# Mutating a nanobody against a SnoaL-like protein

The target is a SnoaL-like domain-containing protein from Actinomycetota.

Target sequence: MAYDVEIVRRAFIAFEHRDAGALLEICSPHIVFEPVTARLAAGGEPYCGHAGMLRYLDDVARVWQELRPTPDRYRTGEGGLVVATGRVYAWGVGRVIDSPAGWLWRVEDGRITYGRVFGTAAGALEAAGMLTPDA

Starting nanobody, numbered sequentially along the chain: QVQLQESGGGLVQAGGSLRLSCVASGRIDDDYIMVWFRQAPGKERKFVAAIRGGRTYYAESVKGRFTISRDNAKNTVHLQMNSLKPEDTAVYYCHSEHLNRPPAYWGKGTQVTVSS

Predicted structure:
Amino acid sequence: MAYDVEIVRRAFIAFEHRDAGALLEICSPHIVFEPVTARLAAGGEPYCGHAGMLRYLDDVARVWQELRPTPDRYRTGEGGLVVATGRVYAWGVGRVIDSPAGWLWRVEDGRITYGRVFGTAAGALEAAGMLTPDA
Amino acid sequence: QVQLQESGGGLVQAGGSLRLSCVASGRIDDDYIMVWFRQAPGKERKFVAAIRGGRTYYAESVKGRFTISRDNAKNTVHLQMNSLKPEDTAVYYCHSEHLNRPPAYWGKGTQVTVSS
Repeated sequence: MAYDVEIVRRAFIAFEHRDAGALLEICSPHIVFEPVTARLAAGGEPYCGHAGMLRYLDDVARVWQELRPTPDRYRTGEGGLVVATGRVYAWGVGRVIDSPAGWLWRVEDGRITYGRVFGTAAGALEAAGMLTPDA
Repeated sequence: QVQLQESGGGLVQAGGSLRLSCVASGRIDDDYIMVWFRQAPGKERKFVAAIRGGRTYYAESVKGRFTISRDNAKNTVHLQMNSLKPEDTAVYYCHSEHLNRPPAYWGKGTQVTVSS
């Protein structure tokens, strides 16, 4: 749905600006979020709830000088499923990342309830059951 | 382990002020986020404001009008609501989350009614 995509677009803007208030406004208090940063800062554990989302922003600030997701395309599925694909540019603490990325989101009642970051567009699309191998 | 009790709701004229309080029965410290939500009739609960470790966060619709604060010595969180509008009418819920582990806790809510 276009509304669900708009909620996800607001999340990317909030992440880019590290805007905690905007993020909390669009996240369910029951959100589960599995970004790549979790492996670097949280031992691979997901970030849960509003507390988890604030901890995520703290960890991003500690690990990255800059973290810039750039979603280029969006696809929607049933049950509030939204997949974004594009690239991530990030640098900090002696590392630079500039790579493809995919994001799987679920939106329920205008709030994000689940998010997961993939290192490839194909990974996110496959997890969502949207991968189409045709030419 | 944490029980939350809201108070301070009531009926107020538009433009008026109210101060909500949320008393926690269990210890809350800097590892807890304290959040106010509100729920208007027929709508979903919406985020209003949060406080964690002295940092505060607000929904866009309440910025500049509402102030969240915390008194750790009294295990109490406050929501000062100024310049109230009829659209602020809702049940206000106190919510508590630990940064690292479940469960989350909810109060029973306090009614705020803003008449025009």

All structures here are models, and every effect on binding is a prediction drawn from them, not a measurement.

Mutant 1. Glu97→Leu/Leu99→Asp alters the nanobody's CDR3, where Glu97 lies against target Gly49, His50 and Ala51, hydrogen-bonding to the backbone of the last two, and Leu99 rests on Ala51. The pair is predicted to impair binding severely, and the starting design remains the current lead. No reliable pose emerges. Leucine cannot make the glutamate's hydrogen bonds, and aspartate puts charge at a nonpolar contact, so either could be responsible.

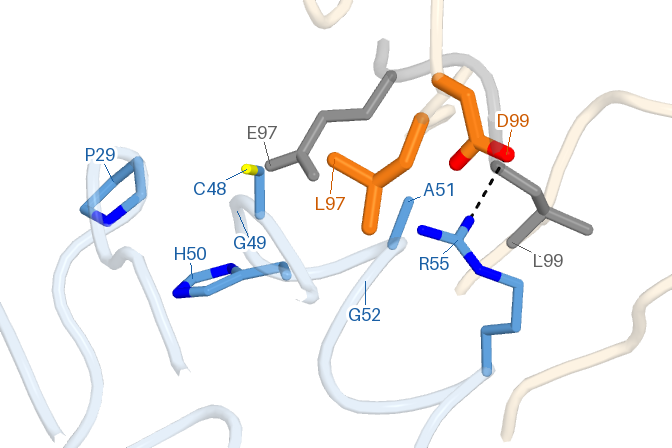
Glu97→Leu/Leu99→Asp near target His50, Ala51 and Arg55, with old side chains gray, new ones orange and target residues blue. Throughout, dashed lines are the polar contacts of just the one model drawn; the text counts only contacts that most of the models share.

Mutant 2. Val35→Leu/Asn100→Tyr replaces a CDR1 residue that grazes target His50 and a CDR3 residue that grazes target Arg55. The predicted effect is positive, and both mutations enter the current lead. Leu35 now packs against His50 and Tyr100 against Arg55, while the nanobody's Ile33 loses its His50 contact. The larger side chains probably close gaps, and an aromatic ring suits arginine's flat, charged end, but their contributions cannot be separated.

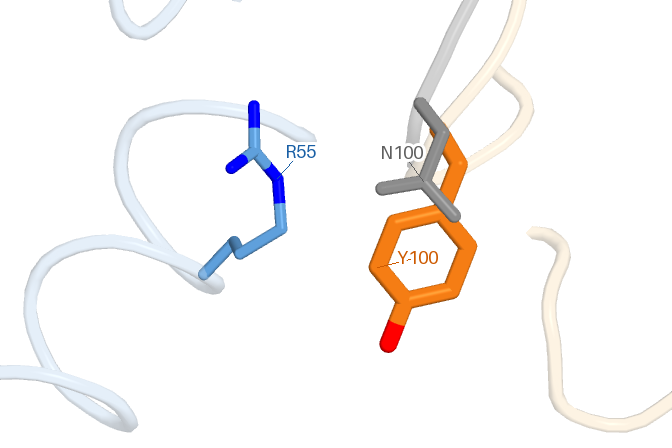
Asn100→Tyr beside target Arg55.

Mutant 3. Leu99→Tyr/Pro103→Glu lies within CDR3. Leu99 touches target Ala51 and makes a backbone hydrogen bond to target Arg55; Pro103 has no lasting contact. This mutant is a better predicted binder and becomes the current lead. Tyr99 keeps the backbone bond, trades Ala51 for target Leu54 and Arg55, and hydrogen-bonds to target Asp58, while the nanobody's Arg52 leaves Leu54. Since Glu103 makes no steady contact either, the tyrosine's ring and hydroxyl are the likelier, though unproven, cause.

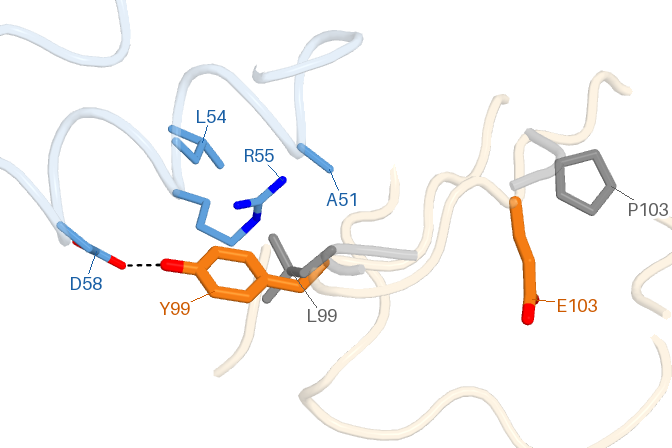
Leu99→Tyr/Pro103→Glu, shown with target Ala51, Leu54, Arg55 and Asp58.

Mutant 4. Tyr58→Ile/Glu97→Gly changes a CDR2 residue that brushes target Gly21 and removes the side chain bonded to the backbone of target His50 and Ala51. The predicted effect is strongly negative, so neither is kept. Ile58 makes no steady contact, Gly97 scarcely reaches Ala51, and the nanobody shifts. Its Tyr57 and His95 gain hydrogen bonds, but Leu35, Phe37 and Glu44 lose their packing on target His50, Pro29 and Asp109, respectively. The glutamate may be what holds the pose in place.

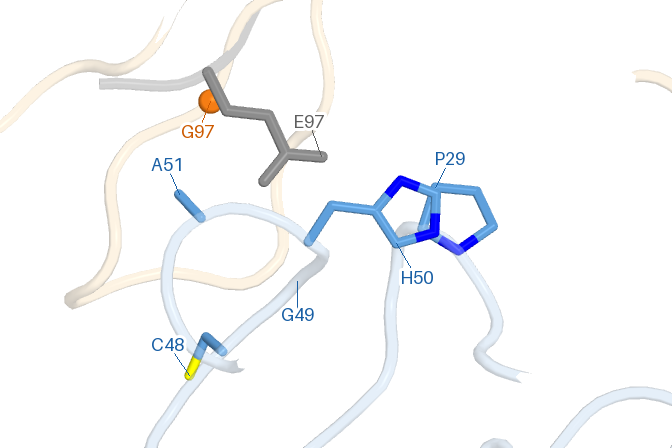
Glu97→Gly near target Gly49, His50 and Ala51.

Mutant 5. Arg52→Ile/Tyr58→Ile replaces CDR2 residues that only skim target Asp58 and Gly21, respectively. The result is a far poorer predicted binder, and the current lead stands. The model finds no dependable pose. Such faint original contacts do not explain the loss, although β-branched isoleucines might disturb the shape of CDR2.

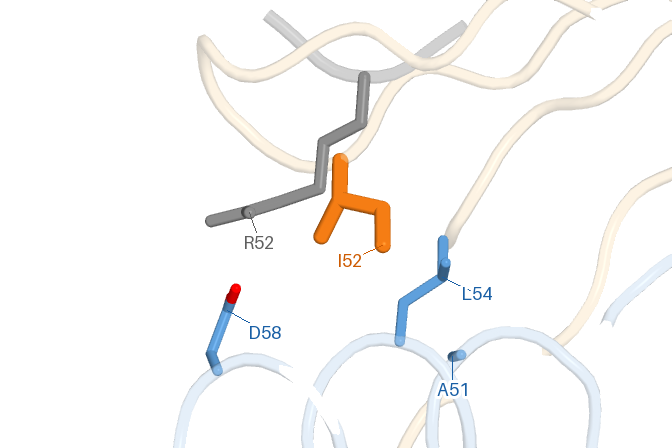
Arg52→Ile near target Ala51, Leu54 and Asp58.

Mutant 6. Tyr57→Leu/Tyr99→His exchanges the CDR2 ring that covers target Ala20, Gly21, Leu24 and Leu54, along with the CDR3 ring that meets target Leu54, Arg55 and Asp58. Together they are predicted to impair binding greatly and are dropped. The binding orientation becomes uncertain. Leucine probably covers less of the nonpolar patch, and histidine may be too short to reach Asp58.

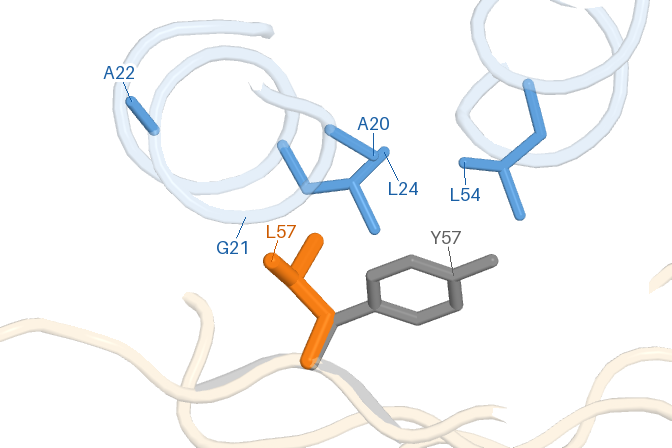
Tyr57→Leu near target Ala20, Gly21, Leu24 and Leu54, with the mutant overlaid on the earlier design's pose.

Mutant 7. Tyr58→His/Glu97→His puts histidine at the light contact with target Gly21 and at the site bonded to target His50 and Ala51. The predicted effect is markedly negative, leaving the current lead unchanged. No convincing complex forms. His50 and Ala51 begin a helix, where exposed backbone NH groups favor a negatively charged acceptor. Histidine is probably a poor substitute for glutamate there, though the change at 58 may contribute.

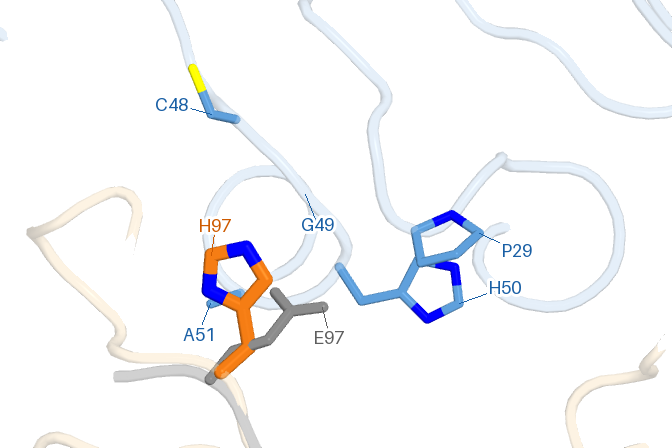
Glu97→His beside target Gly49, His50 and Ala51.

Mutant 8. Leu35→Tyr/Glu97→Val alters residues that both lie against target His50. This is a much poorer predicted binder and is set aside. Its placement on the target is unresolved. Valine offers the helix backbone no side-chain acceptor, and tyrosine may crowd a space that leucine already fills.

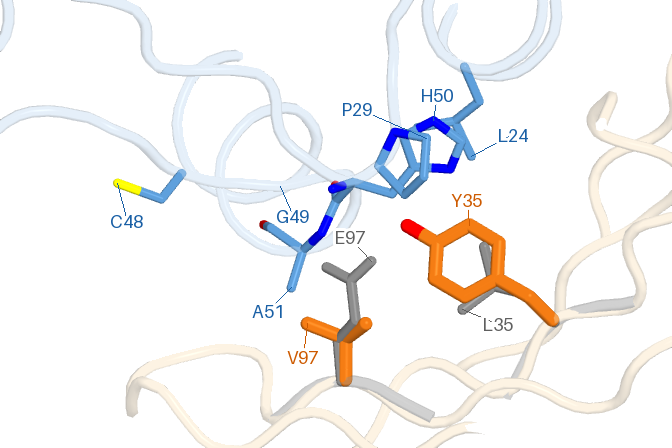
Leu35→Tyr/Glu97→Val around target Pro29, His50 and Ala51, with the mutant overlaid on the earlier design's pose.

Mutant 9. Leu35→Phe/Tyr99→Val changes the leucine on target His50 and the tyrosine spanning target Leu54, Arg55 and Asp58. The combination is predicted to impair binding sharply and is not retained. No trustworthy pose results. An aromatic ring may again be too bulky at 35, while valine lacks tyrosine's reach and hydroxyl; either could account for the loss.

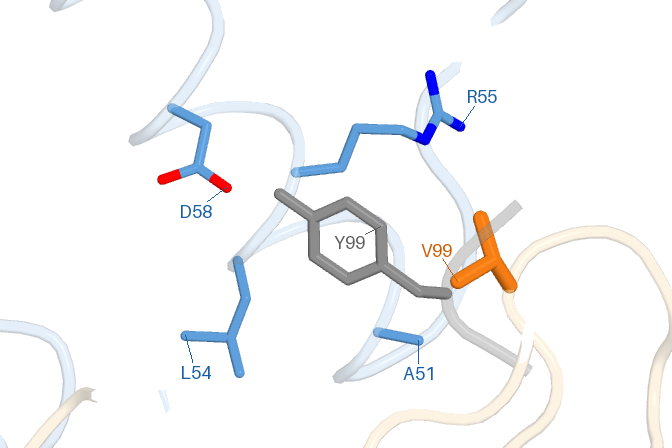
Tyr99→Val near target Leu54, Arg55 and Asp58.

Mutant 10. His95→Tyr/Tyr100→Leu involves CDR3 residues, the first just reaching target Pro29 and the second packing against target Arg55. The predicted effect is large and negative, and the current lead holds. Tyr95 settles on Pro29, but the nanobody's framework Trp106 loses that contact, and Leu100 hardly meets Arg55. One ring seems merely to displace another at Pro29, while useful aromatic packing on the arginine is given up.

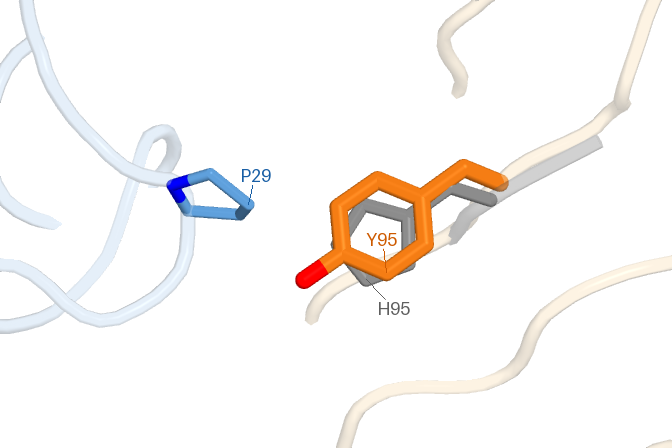
His95→Tyr beside target Pro29.

Mutant 11. Leu35→Ile/Tyr57→Trp varies the residue on target His50 and the ring over target Ala20, Gly21, Leu24 and Leu54. Predicted binding is essentially unchanged, and the mutations are not adopted. Ile35 still packs against His50, and Trp57 keeps the tyrosine's partners except Leu24. Both sites appear to tolerate similar chemistry, aliphatic at 35 and aromatic at 57, unless opposing effects cancel.

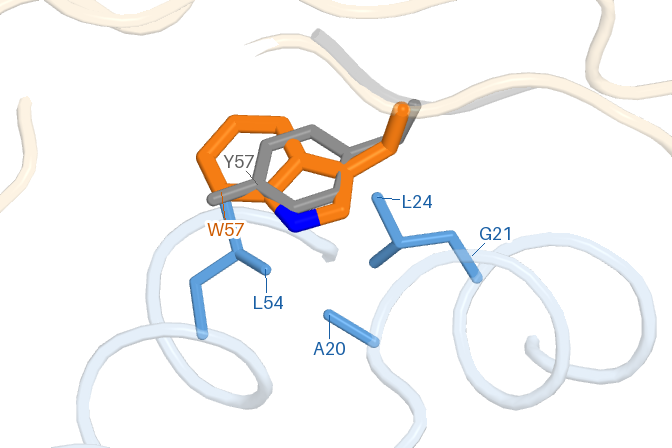
Tyr57→Trp over target Ala20, Gly21, Leu24 and Leu54.

Mutant 12. Tyr58→Leu/Tyr99→Arg replaces the tyrosine near target Gly21 and the one engaging target Leu54, Arg55 and Asp58. The mutant is a poorer predicted binder and is discarded. Leu58 still grazes Gly21, and the nanobody's Arg52 returns to Leu54, but Arg99 retains only the backbone bond to target Arg55. Lost ring packing and the lost Asp58 bond are plausible causes; the new positive charge forms no salt bridge to compensate.

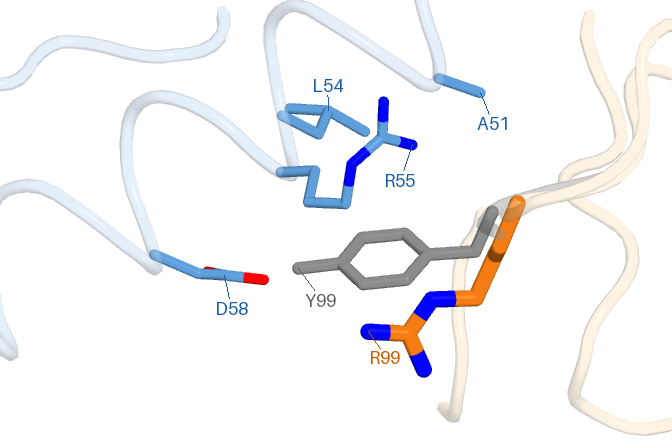
Tyr99→Arg near target Leu54, Arg55 and Asp58.

Mutant 13. Arg55→Leu/Glu97→Tyr replaces the nanobody's CDR2 arginine, which forms a salt bridge with target Asp58, and the glutamate bonded to target His50 and Ala51. For this pair the predicted effect is heavily negative, so the current lead stays. The model cannot place the nanobody with confidence. Losing both charged anchors is the likely reason, but the salt bridge's own worth remains unknown.

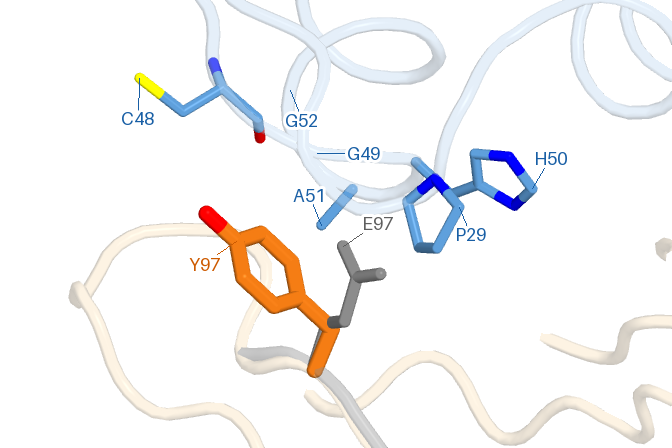
Glu97→Tyr near target Gly49, His50 and Ala51, with the mutant overlaid on the earlier design's pose.

Mutant 14. Glu97→Gly/Tyr99→Ile changes the CDR3 residues that hydrogen-bond to target His50 and Ala51 and to target Arg55 and Asp58, respectively. It is predicted to impair binding substantially and is not carried forward. Gly97 only skims Ala51, while Ile99 packs against Ala51 and Arg55 and makes a backbone-to-backbone bond with target Cys48. The pose shifts, bringing the nanobody's Arg52 near the like-charged target Arg55. The same packing at His50, Pro29 and Asp109 disappears as in mutant 4, which points to their shared Gly97.

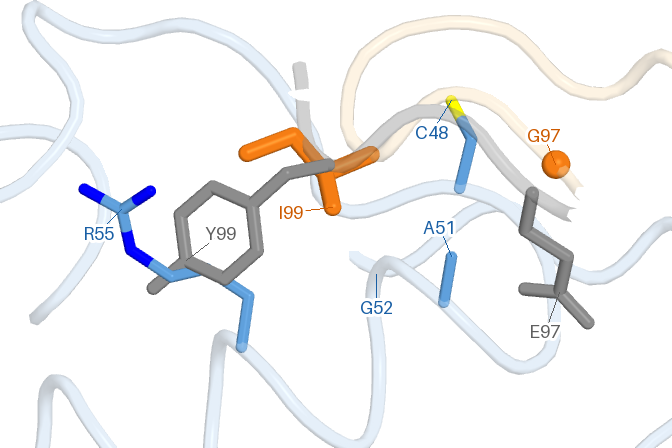
Glu97→Gly/Tyr99→Ile near target Cys48, Ala51 and Arg55, with the old binder overlaid on the new pose.

Mutant 15. Ile33→Val/Arg52→Tyr trims a CDR1 residue resting on target Ala51 and Leu54 and replaces the arginine that brushes target Asp58. The pair is predicted to improve binding, making this the current lead. Val33 keeps both contacts, and Tyr52 lightly touches Leu54 and Asp58. These small differences do not explain the gain, though they suggest that position 52 needs no positive charge.

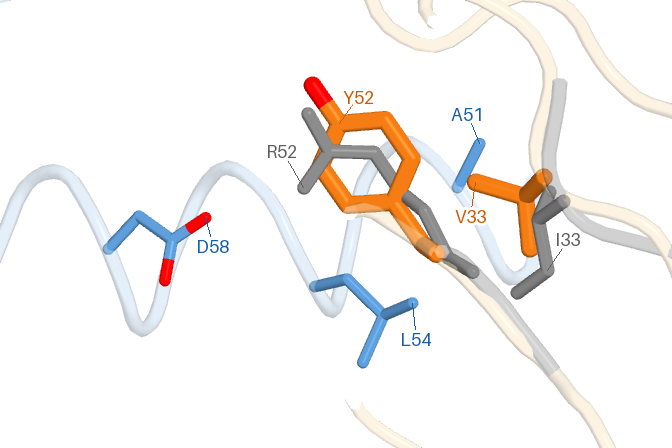
Ile33→Val/Arg52→Tyr near target Ala51, Leu54 and Asp58.

Mutant 15 is the best design overall, a far better predicted binder than the start, with a confidently modeled interface. It carries Ile33→Val/Val35→Leu/Arg52→Tyr/Leu99→Tyr/Asn100→Tyr/Pro103→Glu.

Final sequence: QVQLQESGGGLVQAGGSLRLSCVASGRIDDDYVMLWFRQAPGKERKFVAAIYGGRTYYAESVKGRFTISRDNAKNTVHLQMNSLKPEDTAVYYCHSEHYYRPEAYWGKGTQVTVSS

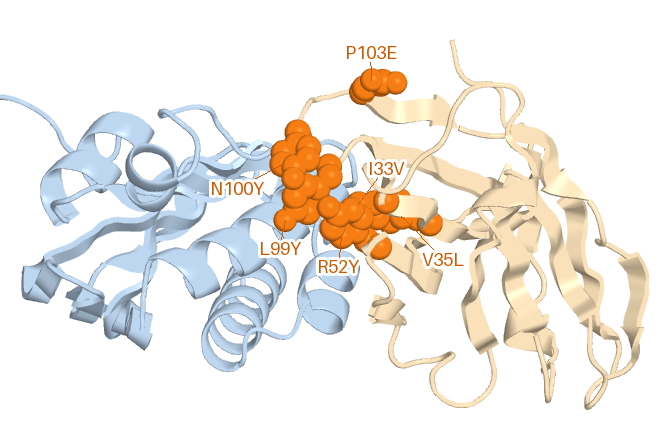
The whole final complex, with the target pale blue, the nanobody pale orange and side chains that differ from the start as orange spheres.

The predictions favor a binder built around the target helix that runs from His50 to Asp58. At its start, they favor nanobody Glu97 bonding to the backbone, flanked by aliphatic residues at 33 and 35. Farther along, they favor Tyr99 and Tyr100 against target Arg55, with Tyr99 and the nanobody's Arg55 engaging target Asp58. A large aromatic at 57 suits target Ala20 and Leu54. The unmutated Phe37, Phe47, Ala59, Glu60 and Trp106 extend the interface over target Leu24, Glu25 and Pro29.

The predictions argue most consistently against replacing Glu97. They also disfavor aromatic rings at 35, tyrosine at 95, and losing the rings at 57, 99, 100 or even the lightly engaged 58. Because every mutation comes with a partner, each preference is an inference from pairs.